Side chain swaps in a minibinder against HypC

The target is the hydrogenase assembly protein HypC from Eubacteriales.

Target sequence: MCLAMPMKIDQIDGTLARCEAGGLSQNIRIDFITDPKPGDYVMVHAGFAIEKMSEKEALENIELLEEIKNAL

Starting binder sequence: SVYDLFIKRDEVMDRLHANKANGMSGKQARDDAAKLISHKEISDMIDEYMAENDLSKAQKKVLRKFQKLAPGMYLSIALFFLAAIVAAIQHH

Predicted complex (target, then binder):
Amino acid sequence: MCLAMPMKIDQIDGTLARCEAGGLSQNIRIDFITDPKPGDYVMVHAGFAIEKMSEKEALENIELLEEIKNAL
Amino acid sequence: SVYDLFIKRDEVMDRLHANKANGMSGKQARDDAAKLISHKEISDMIDEYMAENDLSKAQKKVLRKFQKLAPGMYLSIALFFLAAIVAAIQHH
């Protein structure tokens, strides 16, 4: 099962973006995102960016993911 | 049930794909799909999940923290993130 997570856009090529999280890099479909730019944070599920996030929101969500991983 | 959460997540994702295939802009597709869920439903799902499952104190603390933050998130973000948290708990 694919875990939805915040990722940062590194490069954009049309409807694809190379995104990174936690040292991992992945090509993500950004068809749903309005005016995507390198440096933007997006919530990713199943290879698609679902919505743009502020940096603050992305970092808060990442912290929650780490907290739940440590609580497993 | 936890299956209702994953069903809702998949419904929103399916709606996003269908909306895009039907010619909606990315924003239109997302806003339309977000109508399938409300912040109240997300909060209720968290309460139900905590009540129906034997979670540790640490796990409940994270879920309550998320519950406080979720009203400030866009609906699809809150839904997908909750599904990711629950999936991590269920499959660990």
């Amino acid at each position: 099962m694919c875990l939805a997570m915040p990722m940062k856009i590194d490069q954009i090529d049309g409807t694809l973006a190379r995104c990174e999280a936690g040292g991992l890099s992945q090509n993500i479909r950004i068809d749903f995102i309005t005016d995507p730019k390198p440096g933007d944070y997006v919530m990713v599920h199943a290879g698609f960016a679902i919505e743009k996030m502020s940096e603050k929101e992305a970092l808060e969500n990442i912290e929650l993911l780490e907290e739940i991983k440590n609580a497993l | 049930s936890v299956y209702d959460l994953f069903i809702k997540r998949d419904e929103v994702m399916d709606r996003l794909h269908a909306n895009k295939a039907n010619g909606m802009s990315g924003k239109q597709a997302r806003d339309d799909a977000a109508k399938l869920i409300s912040h109240k439903e997300i909060s209720d799902m968290i309460d139900e999940y905590m009540a129906e499952n034997d979670l540790s104190k640490a796990q409940k603390k994270v879920l309550r923290k998320f519950q406080k933050l979720a009203p400030g998130m866009y609906l699809s973000i809150a839904l997908f993130f909750l599904a990711a948290i629950v999936a991590a708990i269920q499959h660990h």

All structures here are computer models, and all binding outcomes are predictions drawn from them rather than measurements.

The first candidate, R30L, scored below the starting design, which remained the parent (the best design so far). In binder helix 2, R30 had formed a salt bridge with target E51 and a hydrogen bond to the backbone of target F32. A leucine side chain can do neither, but the candidate gave no reliable model to confirm that explanation.

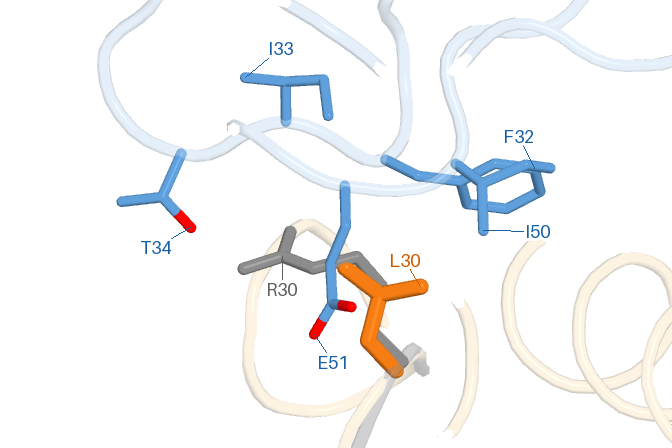
R30L near target F32 and E51, with the old side chain gray, the new one orange and target residues blue. Here and below, any dashes link polar atoms that lie close in one sampled model; some don't hold up in repeat predictions, and the text doesn't count them.

I77T, in binder helix 5, left predicted binding about unchanged and was not kept. Isoleucine lay against target M43, E51 and M53, while the smaller, more polar threonine reached only M43. This parent apparently tolerated the reduced packing.

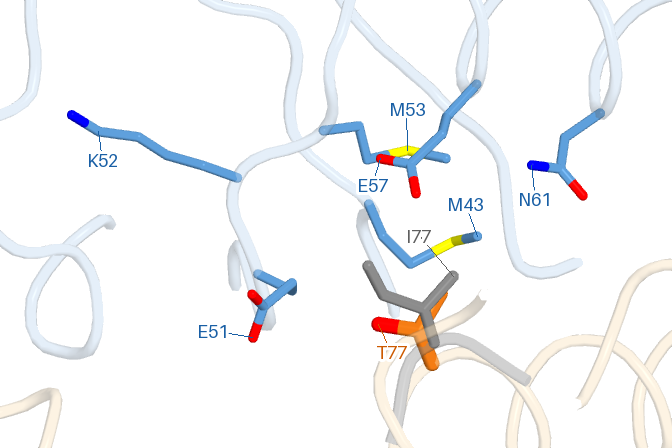
I77T beside target M43, E51 and M53.

I77V also scored level with the parent and was set aside. Valine held on to target M43 and E51 but lost M53, again suggesting that the full reach of isoleucine mattered little in this background.

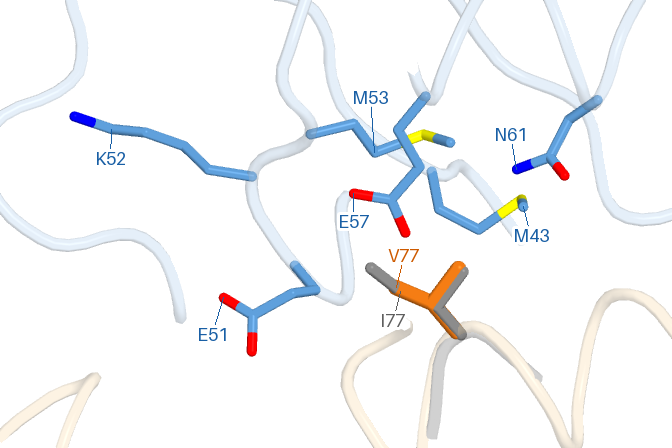
I77V beside target M43, E51 and M53.

The calculation disfavored F80Y/A87L. In the parent's helix 5, F80 rested on target H45 and I50, and A87 only grazed target M1 and L3. The added hydroxyl or the bulkier leucine may have fitted poorly, but the complex was too uncertain to tell.

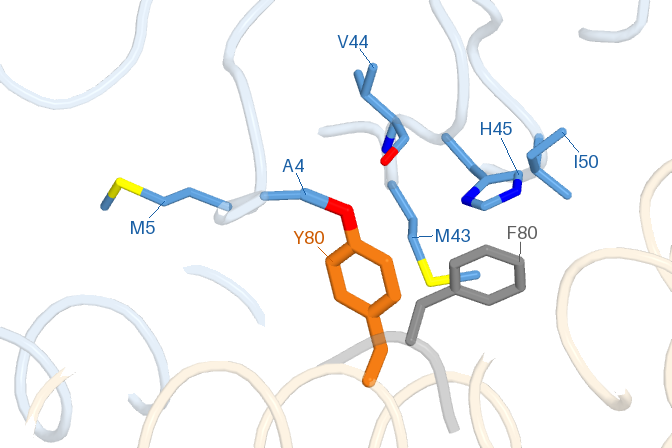
F80Y near target A4, H45 and I50.

F81M was predicted to strengthen binding greatly and became the parent. The phenylalanine in helix 5 had touched target M43, N61, L64 and L65, and methionine kept all but L64. Meanwhile, binder L69 picked up target L64, and binder F80 reached target A4. A flexible hydrophobic chain may have let the surrounding surfaces settle together better than a rigid ring did.

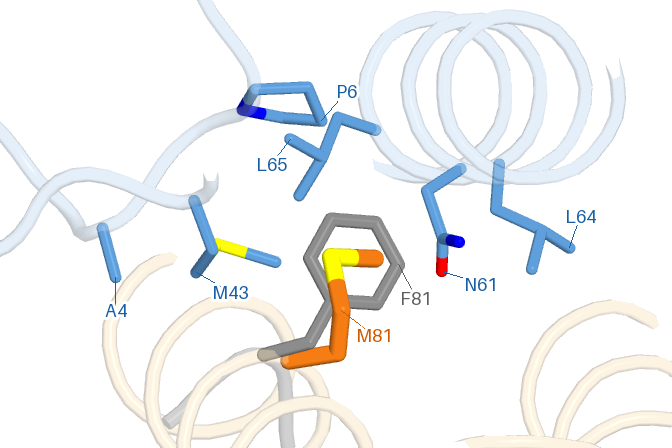
F81M among target M43, N61, L64 and L65.

R30Q/K65W scored far below the new parent. Glutamine hydrogen bonded to the backbone of target I50 instead of F32 and lost the salt bridge to E51. In binder helix 4, tryptophan lay across target E63, L64 and E67 but gave up lysine's salt bridge to E67. The packing gained with F81M disappeared too. Removing positive charges opposite acidic residues is a plausible cause, though the two swaps cannot be judged separately.

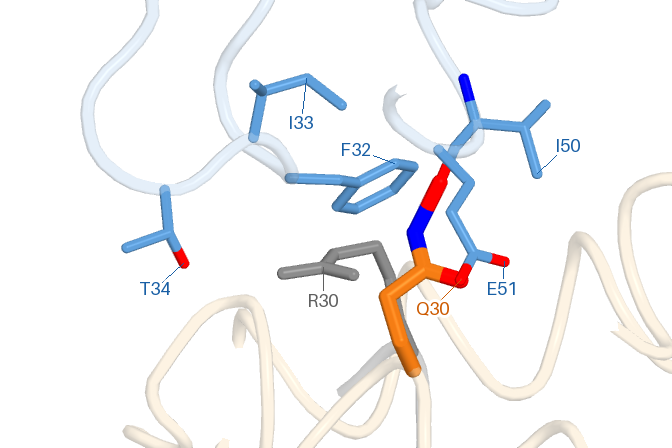
R30Q near target F32, I50 and E51.

A84S was favored by the calculation and carried forward. Alanine in helix 5 had simply touched target A4, whereas serine hydrogen bonded to its backbone. Binder H91 also gained target M1, while binder L69 lost target L64. The hydroxyl probably helped by satisfying a backbone polar group with little added bulk.

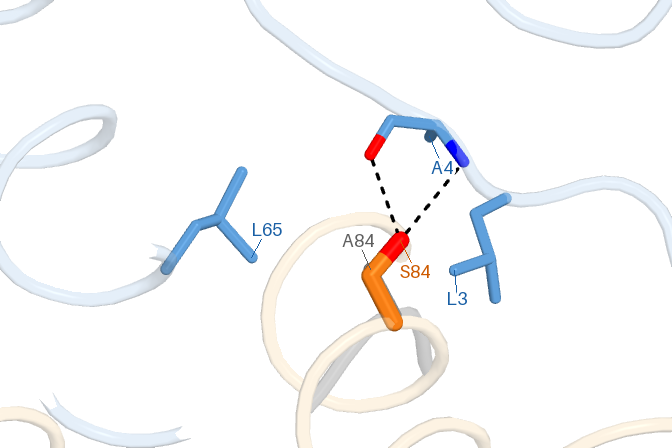
A84S beside target L3 and A4.

H92Q made no appreciable difference to predicted binding, so histidine stayed. The binder's terminal residue traded packing against target L72 for hydrogen bonds to the backbone of target I68 and A71. Any benefit may have been offset as binder Q59 lost target A71 and binder H91 lost target M1.

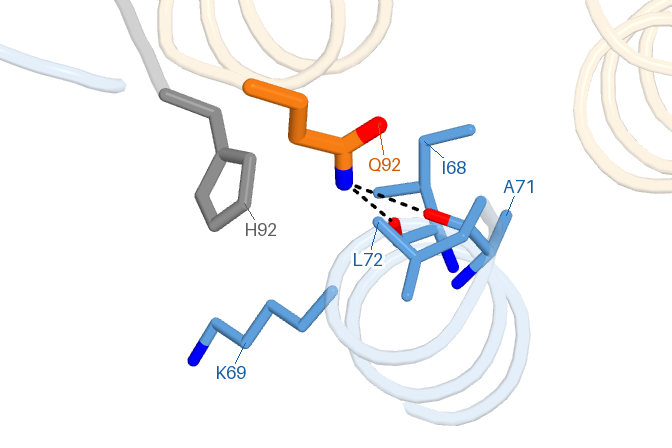
H92Q near target I68, A71 and L72.

S84F/I85L was predicted to weaken binding sharply. Phenylalanine replaced the hydrogen bond to target A4 with packing against target L3, A4, M5 and L65, and leucine touched target L65 as well as I68. Farther off, binder Q59 and H92 lost target A71 and L72, respectively. A large ring in a site suited to serine may have displaced the binder, although S84F was not tested alone.

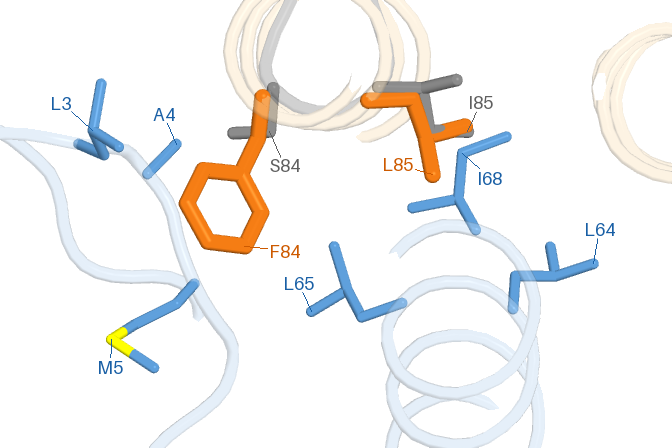
S84F/I85L among target L3, A4, M5, L65 and I68.

I89Q scored below the parent. Isoleucine in helix 5 had sat against target I68, which glutamine hardly reached. Binder A88 picked up that residue, but binder A58 and Q59 lost contacts around target I68 and A71. This nonpolar patch on the target helix seems to prefer a hydrophobic partner.

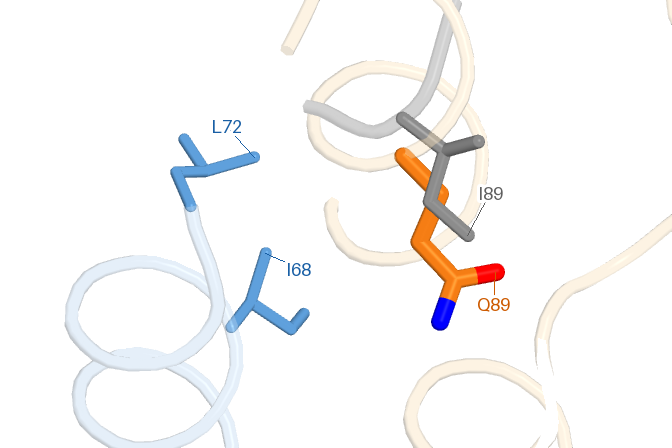
I89Q beside target I68 and L72.

I77T, now on the parent carrying F81M/A84S, was disfavored. Threonine kept target M43 and M53 but lost E51. Binder Q59 and I85 also lost target A71 and I68, respectively, although binder V62 gained target L64. The same swap had been neutral earlier, so its cost appears to depend on how the rest of the interface sits.

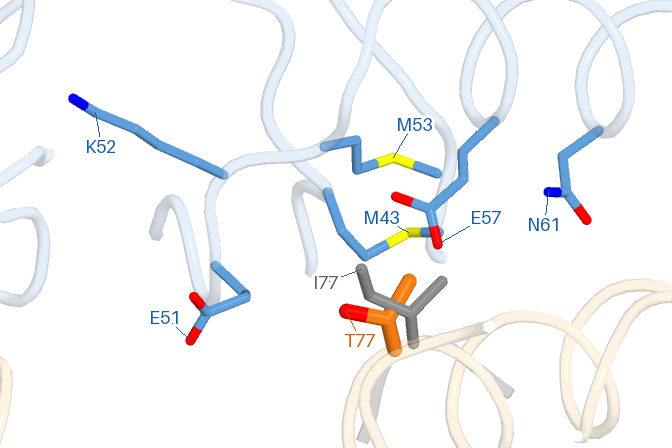
I77T near target M43, E51 and M53.

I85L alone scored about the same as the parent and was not adopted. Leucine added target L64 and L65 to the existing contact with I68, while binder Q59 lost its hydrogen bond to target A71 and binder H91 lost target M1. This result points to S84F, alone or in combination, as the trouble in the earlier pair.

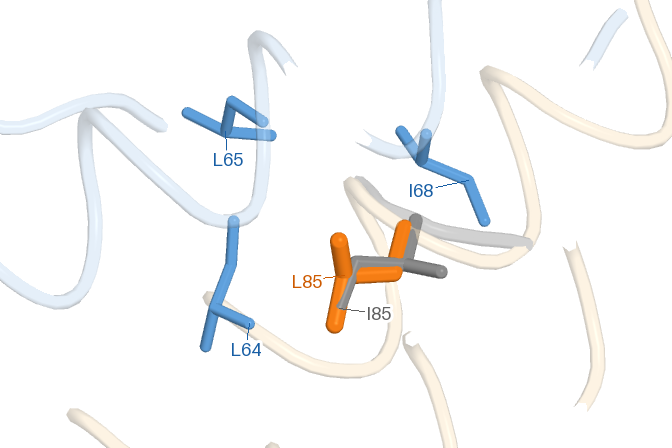
I85L against target L64, L65 and I68.

The calculation was indifferent to Q59M/S76N, and the parent stayed. In binder helix 4, methionine kept target I68 and A71 and added L72, but gave up the hydrogen bond to the A71 backbone. Position 76 in helix 5 only skimmed the target with either side chain. Packing elsewhere shifted both ways, so gains and losses may have cancelled.

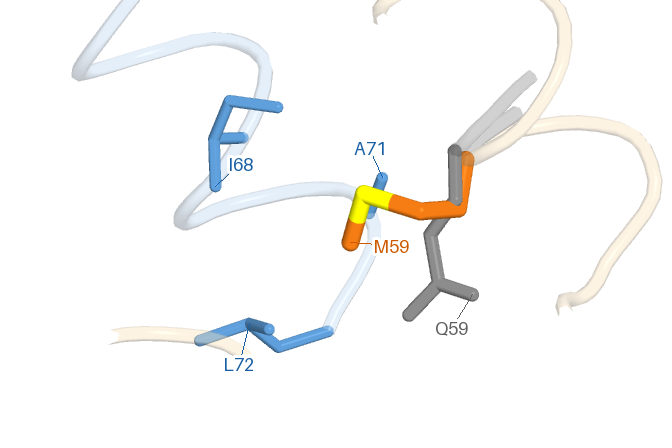
Q59M near target I68, A71 and L72.

I77T/F80R scored far below the parent and yielded no dependable bound structure. Binder F80 had covered target A4, H45 and I50, a largely nonpolar site where a charged arginine could be costly. Threonine at 77 was already unfavorable on this parent, and arginine probably added to the penalty.

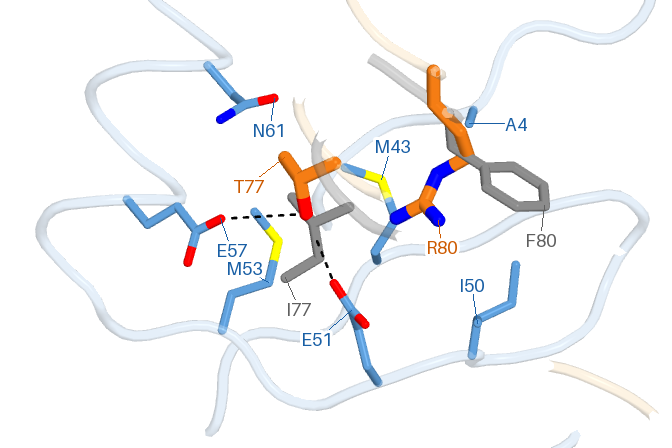
I77T/F80R near target A4, M43, I50 and M53.

Y74S/A88M was predicted to strengthen binding and became the parent. In a binder loop, serine hydrogen bonded to target E51, which tyrosine had only leaned on. In helix 5, methionine reached target L3, I68 and K69, where alanine had made almost no contact. Binder S76 also bonded to target E51, while binder R30 lost its salt bridge there, so that bridge seems dispensable in this setting. Either new polar partners for the glutamate or better filling at 88 could explain the gain.

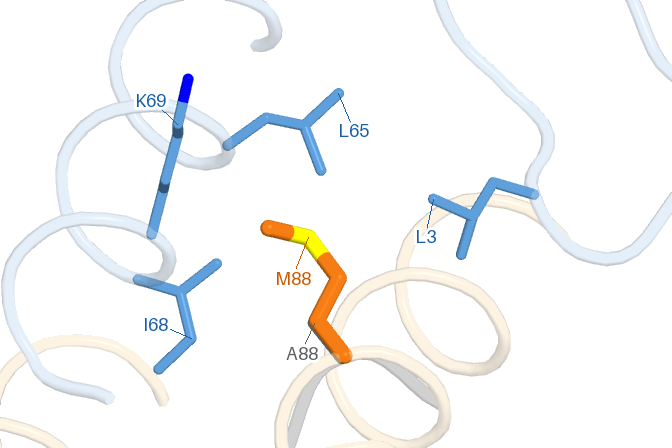
A88M among target L3, I68 and K69.

S76I/F80L scored above that parent and replaced it. Isoleucine gave up serine's hydrogen bond to target E51 and only brushed the surface. Leucine kept target A4 and H45 and recovered I50, which binder F80 had lost in the previous step. In binder helix 1, R9 lost target C2 and H45, and M13 lost target F48. Leucine may fit this site better, but the contacts do not clearly explain the gain, and neither swap was isolated.

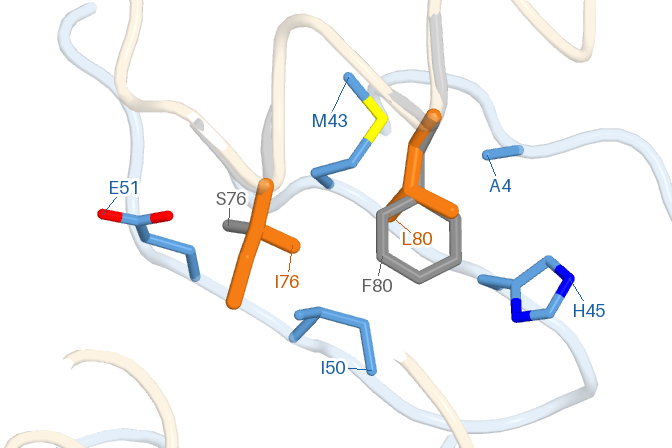
S76I/F80L near target A4, H45, I50 and E51.

With L16Y, predicted binding held steady, and leucine was retained. Tyrosine in helix 1 kept the packing against target F32 and I50 and added a hydrogen bond to the I50 backbone. Perhaps offsetting this, binder K20 lost target D31, and binder R30 lost its hydrogen bond to target F32.

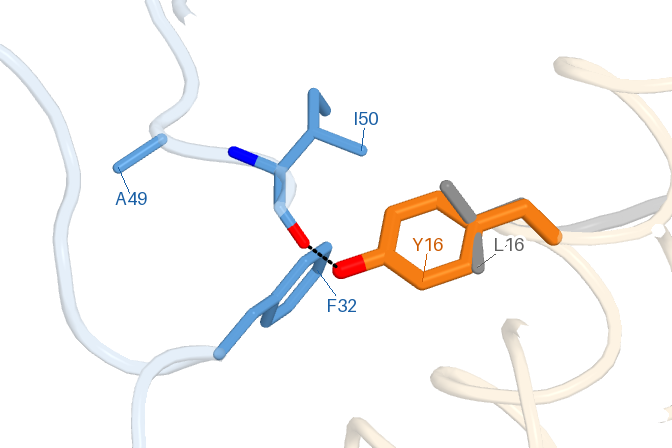
L16Y beside target F32 and I50.

The best design overall carried Y74S/S76I/F80L/F81M/A84S/A88M. It scored far above the start, and its interface was modeled with confidence.

Final binder sequence: SVYDLFIKRDEVMDRLHANKANGMSGKQARDDAAKLISHKEISDMIDEYMAENDLSKAQKKVLRKFQKLAPGMSLIIALLMLASIVAMIQHH

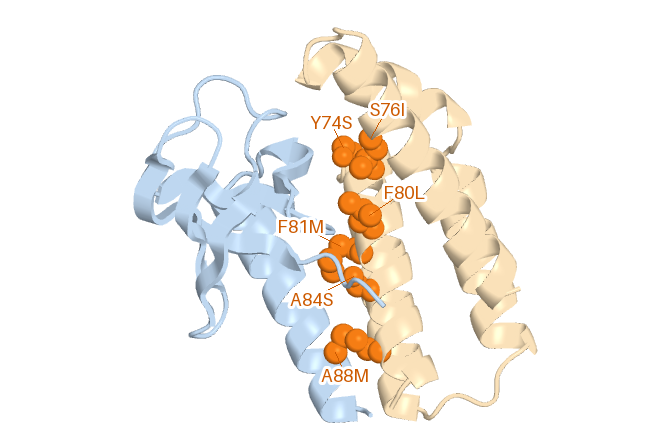
The final complex, with the target pale blue, the binder pale orange and side chains that differ from the start as orange spheres.

Against HypC, the predictions favor a mostly aliphatic face on binder helix 5, flanked by helix 1 on target F32 and I50 and helix 4 along target L64 to A71. The clearest preference is for methionine at binder 81, against target M43, N61, L64 and L65. Isoleucine suits binder 77, by target M43 and M53, and binder 89, by target I68. Leucine at 80 and methionine at 88 fit the pattern, though each was favored only as part of a pair.

Among polar residues, the predictions favor a small serine at binder 84 for the backbone of target A4, and arginine at 30 near target F32, I50 and E51. Serine at 74 facing target E51 and lysine at 65 facing target E63 and E67 have support only from paired swaps. The calculations argue against leucine at 30 and polar replacements at 77 or 89, and probably against a charge at 80 or a bulky ring at 84. An added local contact often brought no predicted gain when others were lost, so each swap is best judged across the whole interface.